# Swaps in a minibinder against a bacterial DUF433 domain-containing protein

The target was a bacterial DUF433 domain-containing protein.

Target sequence: MSLTTGLLNRITQTPGQCGGRPCIRGMRIRATDILEMLAENVSVTEILEDFPDLELADIQACLLFAARRTDFPNCSNDKNSINSTSPSASCRSA

Starting binder: SPMLERAKKLAKKLVPKVSPEEARTITLRVNALDNFAKQMGEEMAAMIDLMASPMLSSLETIEKRVNN

Structure prediction before any mutation:
Amino acid sequence: MSLTTGLLNRITQTPGQCGGRPCIRGMRIRATDILEMLAENVSVTEILEDFPDLELADIQACLLFAARRTDFPNCSNDKNSINSTSPSASCRSA
Amino acid sequence: SPMLERAKKLAKKLVPKVSPEEARTITLRVNALDNFAKQMGEEMAAMIDLMASPMLSSLETIEKRVNN
């Protein structure tokens, strides 16, 4: 099992939890919460101390998950969210 | 990390050319990875490149959109 596949399994998205947003291993901590802390210069060590249930691999998973999202917000001019998976709805590259 | 540095440069070019919400998302993701990379040092270099590569690809797609 590759390192990246095992990391992404740590990100869960369950309806009714965290508003259905991506969270860490079913916890009430959203992936974006970790990203915001890192972007504000909160150290990895401080994050792990503040949230003892978190592991370094959870932080890595948040970063990898965010980096791999193919539905980046560049599809804002497409009115059909269902069609976002259609080739013709790939943000009409035009 | 060469991929991260390329992603950072491209993000700087794109932020003024995209919507405010998209600029915030780009900045958040790049800064989070950059700060993580600075703290983890060389022993995590391969992991940082693995995370930076898809980030750079996503930004290049946005660049093509804003340039035509």
């Amino acid at each position: 099992m590759s390192l990246t596949t095992g990391l992404l399994n740590r990100i869960t998205q369950t309806p009714g939890q965290c508003g259905g947003r991506p969270c860490i291993r079913g916890m009430r901590i959203r992936a974006t919460d970790i990203l915001e802390m890192l972007a504000e210069n909160v150290s990895v060590t401080e994050i792990l101390e503040d949230f003892p249930d978190l592991e370094l691999a959870d932080i890595q998973a948040c970063l990898l998950f965010a980096a791999r999202r193919t539905d980046f917000p560049n599809c804002s001019n497409d009115k059909n969210s269902i069609n976002s998976t259609s080739p013709s709805a790939s943000c009409r590259s035009a | 990390s060469p991929m991260l540095e390329r992603a950072k440069k491209l993000a700087k070019k794109l932020v003024p050319k995209v919507s405010p919400e998209e600029a915030r998302t780009i900045t958040l993701r790049v800064n989070a990875l950059d700060n993580f990379a600075k703290q983890m040092g060389e022993e995590m270099a391969a992991m940082i490149d693995l995370m930076a590569s898809p980030m750079l690809s996503s930004l290049e797609t946005i660049e093509k959109r804003v340039n035509n």

All structures and binding changes described here were computed, and none was measured.

## R29F/L50R/R65Y

R29F/L50R/R65Y was expected to leave binding about unchanged, so the starting binder remained the working design. Binder R29 had hydrogen-bonded to the target's A66 backbone while sitting near its like-charged R69. Phenylalanine gave up both and lay against target L63, A66 and A67, possibly an even trade. The other swaps involved only marginal contacts.

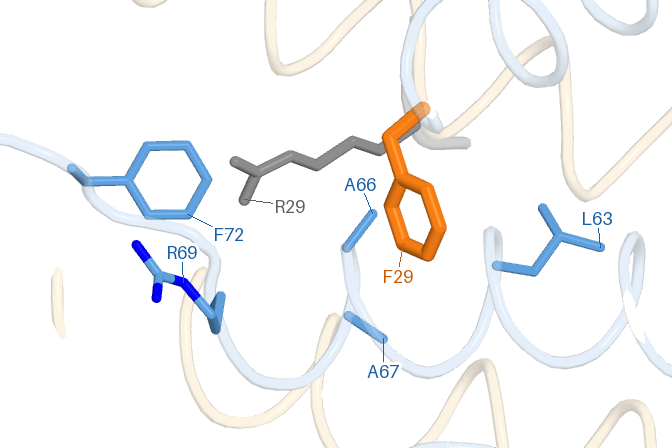
R29F, old side chain in gray and new in orange, with target L63, A66, A67, R69 and F72 in blue. Throughout, dashed lines are the polar contacts of just the one model drawn; some don't hold up in repeat predictions, and the text doesn't count them.

## R24E/Q39A

Against the working design, R24E/Q39A lost heavily on predicted binding. Binder Q39 had touched target S43 and hydrogen-bonded to the V44 backbone, whereas binder R24 only grazed target E36. The variant could not be placed reliably, so the lost amide and the charge reversal both remained suspects.

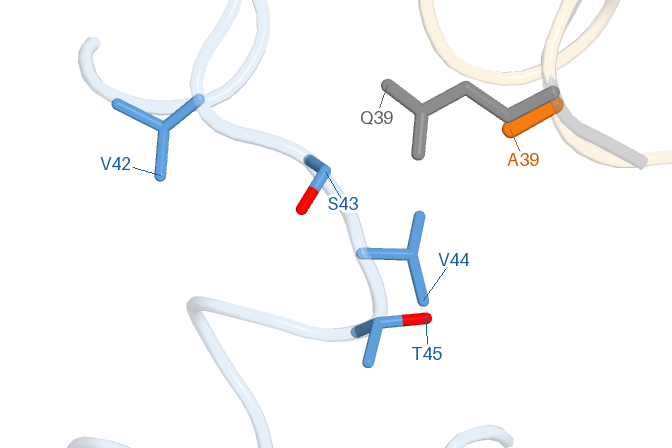
Q39A, overlaid on the earlier pose, with target V42, S43, V44 and T45.

## E22W/A32L/L50D

With E22W/A32L/L50D, predicted binding went sharply down. Binder A32 had nestled against target L35 and L38, where leucine may not fit. However, binder E22 had also touched target F72 and P73, and no dependable complex emerged to separate the effects.

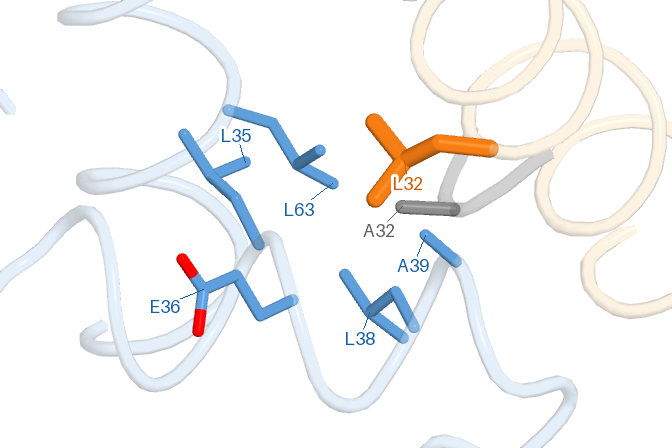
A32L with target L35, E36, L38, A39 and L63.

## A32S/L33K/P54S

A32S/L33K/P54S was expected to weaken the complex greatly, and its docking was uncertain. Binder A32 and L33 had faced target leucines 35, 38 and 63, and binder P54 had met target A67 and R68. Burying a hydroxyl and a charge among leucines is probably costly, since neither finds a side-chain partner to replace water.

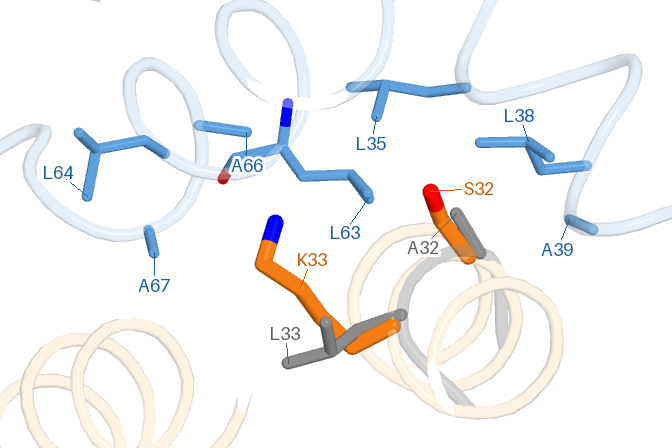
A32S/L33K, overlaid on the earlier pose, with target L35, L38 and L63.

## L28Q/N31H/T61A

L28Q/N31H/T61A fell far behind the working design in predicted binding, with no trustworthy placement. Binder L28 had covered target L35 and E36, a job that polar glutamine may do poorly. Histidine could also have crowded target A39, which binder N31 had touched. Binder T61 had no lasting contact.

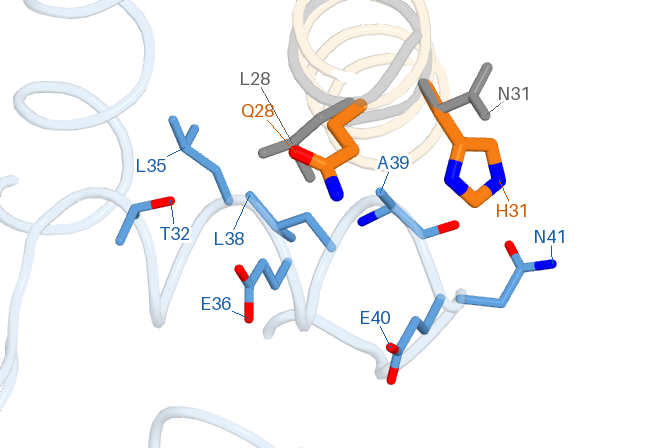
L28Q/N31H, overlaid on the earlier pose, with target L35, E36 and A39.

## K17R/R29H/P54D

Predicted binding rose sharply with K17R/R29H/P54D, which became the working design. Binder H29 kept the hydrogen bond to the target's A66 backbone, added one to its T70 and removed the positive charge beside its R69. Binder D54 formed a salt bridge with target R68, which proline had merely touched. Binder S58 also gained a bond to the target's A67 backbone, while binder T25 and I26 left target F72.

Binder position 17 stayed off the interface. A better charge match to the two target arginines plausibly explained the gain, though no swap was tested alone.

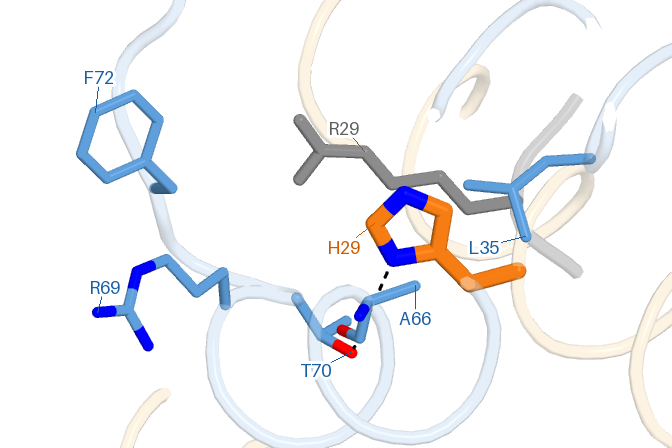
R29H with target A66, R69, T70 and F72.

## M40Q/M51V

M40Q/M51V was expected to strengthen the complex and was carried forward. Binder V51 kept methionine's contacts with target L63 and L64 but released Q60, which binder M47 picked up as it left target L7. In the binder's loop, Q40 only brushed target V44, where methionine had rested. Compact valine may fit the leucines more neatly, but the contacts did not clearly explain the gain.

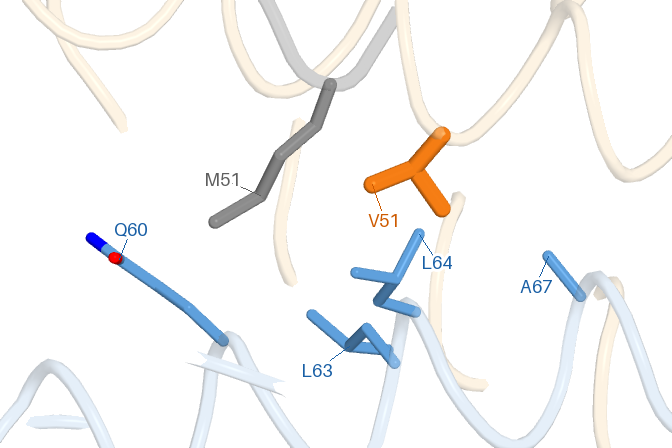
M51V with target Q60, L63, L64 and A67.

## K13E/P16K

Against the working design, K13E/P16K roughly tied on predicted binding and was not kept. Both positions lay in the binder's first helix and had no persistent target contact before or after. Binder S58 lost its packing with target T70 and D71 at no evident cost.

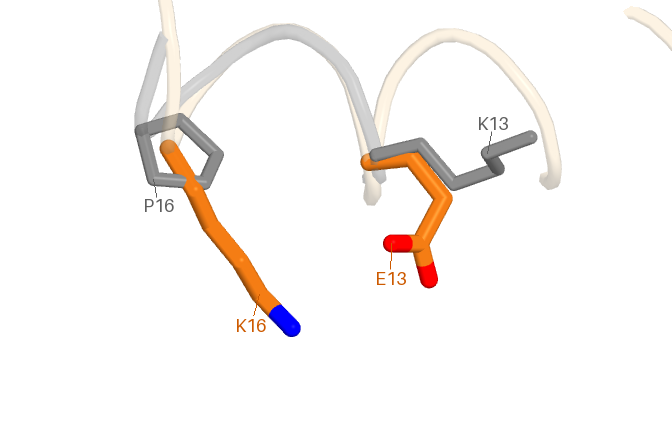
K13E/P16K, with the old binder overlaid on the new pose and no target residue near enough to draw.

## L33A/L50I/I62T

Predicted binding went down with L33A/L50I/I62T. Alanine scarcely reached target L63, which binder L33 had covered, and threonine only grazed target D71, where binder I62 had met both T70 and D71. Binder I50 added little, and binder H29 lost its bond to target T70. Thinner packing at two sites was a plausible cause.

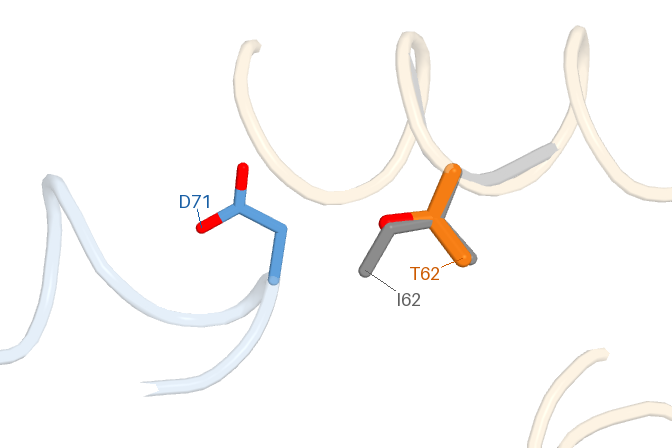
I62T with target D71, the old binder overlaid on the new pose.

## A32Y/L33Y/I62H

A32Y/L33Y/I62H was expected to weaken the complex severely and gave no reliable arrangement. Two tyrosines probably overfilled the space that binder A32 and L33 had occupied against target L35, L38 and L63. Replacing binder I62 beside target T70 and D71 may have contributed.

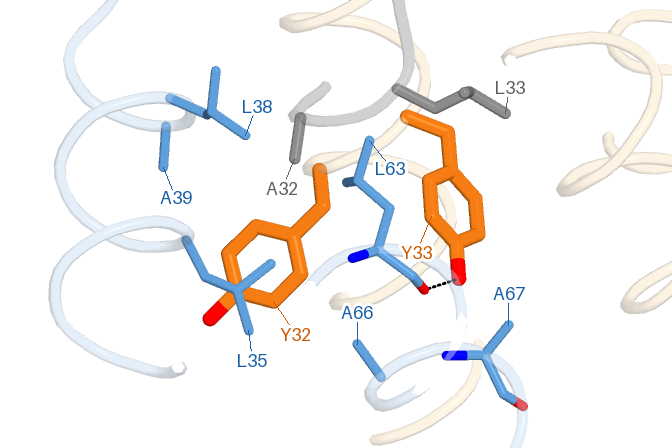
A32Y/L33Y with target L35, L38 and L63.

## R17K/V51M/D54R

R17K/V51M/D54R lost to the working design on predicted binding. At binder position 54, the salt bridge with target R68 gave way to two positive charges close together, which supported the charge-matching explanation. Binder M51 also returned to target Q60, undoing part of an earlier favorable pair of swaps, so repulsion may not have been the whole cause.

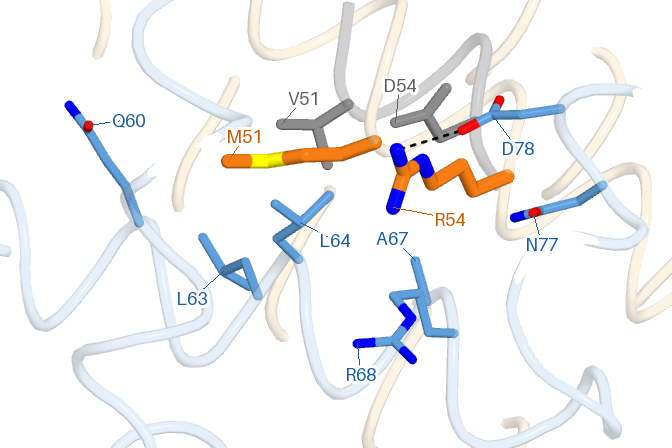
D54R/V51M with target Q60, L63, L64 and R68.

## I26L/L28F/A32F

With I26L/L28F/A32F, predicted binding dropped steeply and no credible complex formed. Binder L28 and A32 had sat one helical turn apart, both against target L35, so two phenyl rings there could have pushed the helices apart. Binder I26 had only skimmed target T70.

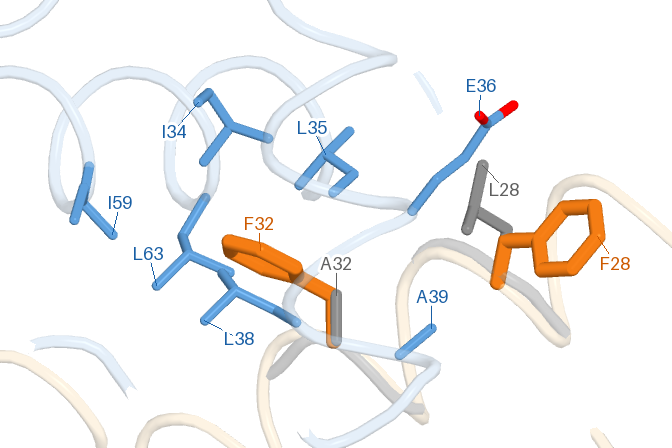
A32F/L28F, overlaid on the earlier pose, with target L35, E36 and L38.

## L28V/A32T/L50A

L28V/A32T/L50A was expected to weaken the complex. Binder T32 retained target L35 and L38 and added a hydrogen bond to the L35 backbone, but the shorter binder V28 lost target L35 and E36. Binder position 50 had no stable contact either way. Lost packing, or the poor helix preference of these two beta-branched residues, may have outweighed the new bond.

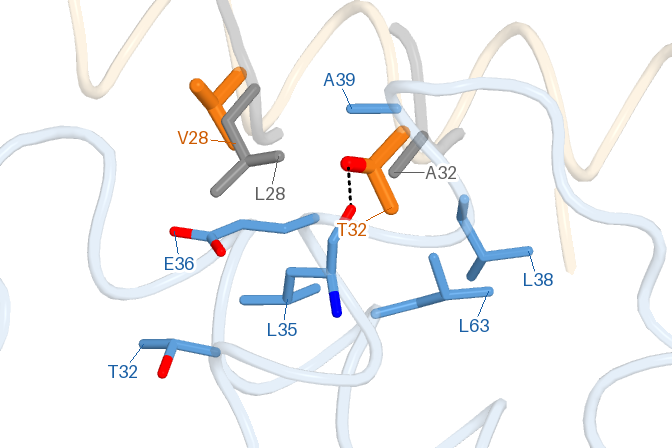
A32T/L28V with target L35, E36, L38 and A39.

## I26F/L33K

Against the working design, I26F/L33K lost by a wide margin on predicted binding and could not be docked with confidence. Binder I26 had been peripheral, whereas binder L33 had leaned on target L63. This second steep loss involving L33K suggested that a charge suits that leucine poorly, although the swap was never isolated.

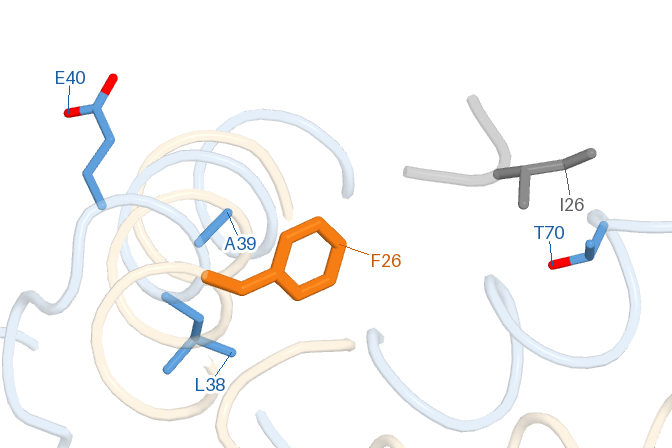
I26F, overlaid on the earlier pose, with target L38, A39, E40 and T70.

## E42P/M47F/L59V

Predicted binding went up with E42P/M47F/L59V, the new working design. Binder M47 had touched target L3 and Q60; phenylalanine spanned target L7, Q60 and L63, and binder M44 also reached Q60. Binder P42 stayed clear of the target, and binder V59 made less contact with target T70 than leucine had. The ring's fit against two leucines seemed the likeliest benefit, though the companion swaps may have helped shape the helix.

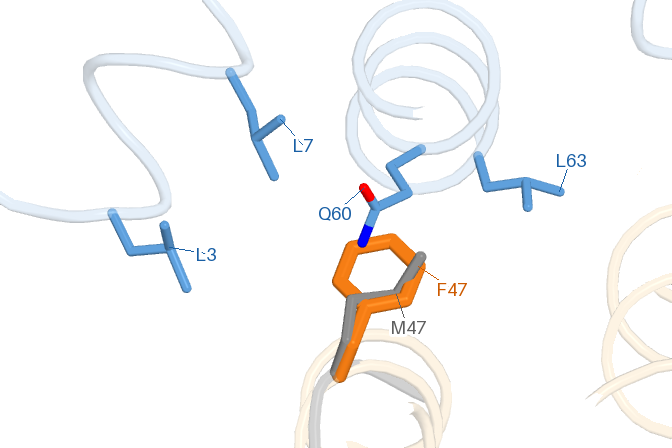
M47F with target L3, L7, Q60 and L63.

## N31Y/N35Q/S58E

N31Y/N35Q/S58E was expected to loosen the complex. Binder Q35 kept asparagine's hydrogen bond to target N41 but lost those to the L38 and A39 backbone. Binder E58 lost serine's bond to the target's A67 backbone, and binder H29 no longer bonded to target T70. Binder Y31 still touched target A39. The longer side chains at 35 and 58 probably overshot their backbone partners.

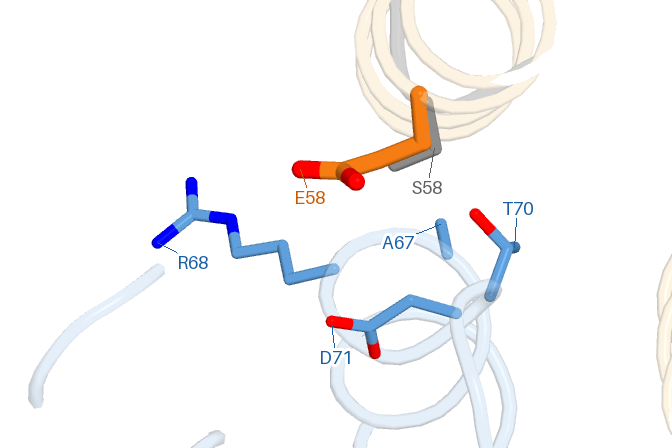
S58E with target A67, R68, T70 and D71.

## H29R/F47I/S58T

H29R/F47I/S58T trailed the working design in predicted binding. Binder R29 exchanged the bond to target T70 for one to the R69 backbone and brought like charges together again. Binder I47 lost target L7 and L63, while binder T58 kept its backbone bond but left target D71. Repulsion and reduced hydrophobic contact could both have mattered.

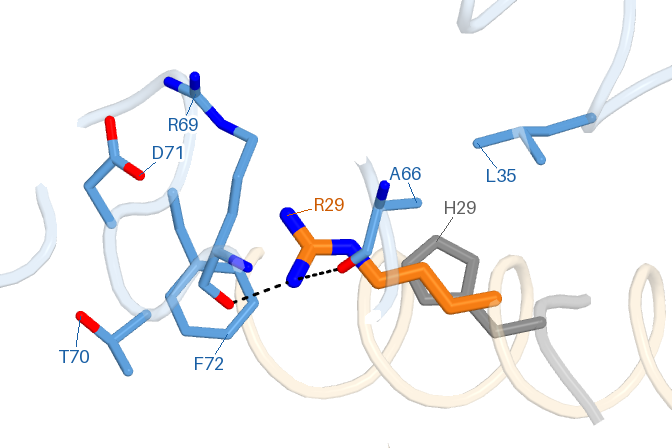
H29R with target A66, R69 and T70.

## L28V/F47Y/I62L

Predicted binding declined with L28V/F47Y/I62L. Binder Y47 hydrogen-bonded to the target's Q60 backbone but lost its L63. Binder L62 moved from target T70 and D71 to F72, which binder E22, T25 and I26 also contacted, and binder H29 lost its bond to target T70. Binder V28 kept leucine's partners this time, so the other swaps seemed likelier causes.

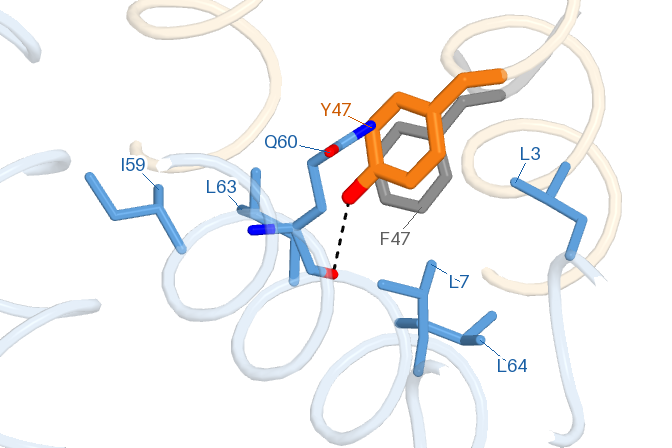
F47Y with target L7, Q60 and L63.

## E21V/Q39L/F47W

E21V/Q39L/F47W was expected to leave the complex about as strong and was not adopted. Binder W47 kept phenylalanine's partners and added packing and a backbone hydrogen bond with target L3. Binder L39 still touched target S43 but could not bond to V44, and binder H29, M44 and V51 lost links to target T70, Q60 and L63, respectively. Binder V21 stayed off the interface. Gains and losses may have cancelled.

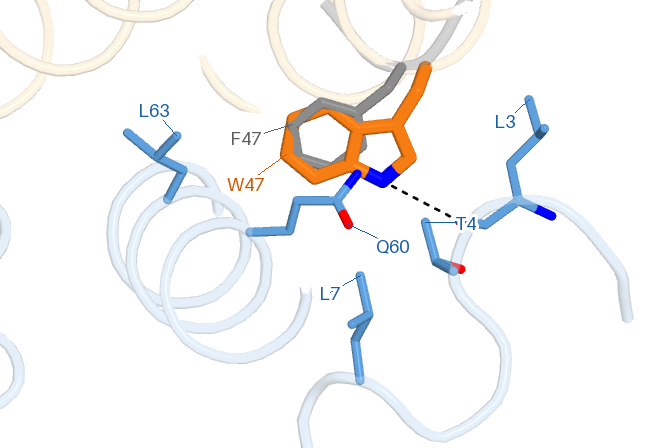
F47W with target L3, L7, Q60 and L63.

## K17R/R29H/M40Q/E42P/M47F/M51V/P54D/L59V

Together, the retained swaps gave the best design, with a confidently modelled interface and far better predicted binding than the start.

Final binder: SPMLERAKKLAKKLVPRVSPEEARTITLHVNALDNFAKQQGPEMAAFIDLVASDMLSSVETIEKRVNN

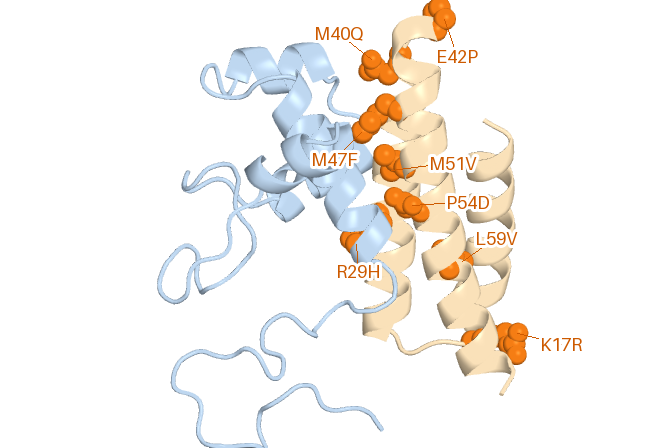
The final complex, target in pale blue and binder in pale orange, with side chains changed from the start as orange spheres.

## What the predictions favored

Because swaps came in groups, these preferences are inferences. On the binder's second helix, the predictions favored a close-fitting nonpolar face: L28 and a small A32 against target L35, L33 against target L63, and the never-varied F36 against target V44, L56, I59 and L63. Alongside it, binder N35 bonded to target L38, A39 and N41, and binder Q39 to target V44, although one design lost that last bond without a net penalty.

On the binder's third helix, they favored an aromatic ring at 47 that reached target L7 and L63 (phenylalanine, with tryptophan tolerated), compact V51 against target L63 and L64, and I62 against target T70 and D71. Around target R68 and R69, they favored histidine at binder 29, aspartate at 54 and a small hydrogen-bonding serine at 58.

They argued against positive charge facing those arginines, bulky or polar replacements for binder A32, lysine at 33, trimming the hydrophobic side chains at 28, 33, 47 or 62, and lengthening the polar ones at 35 and 58.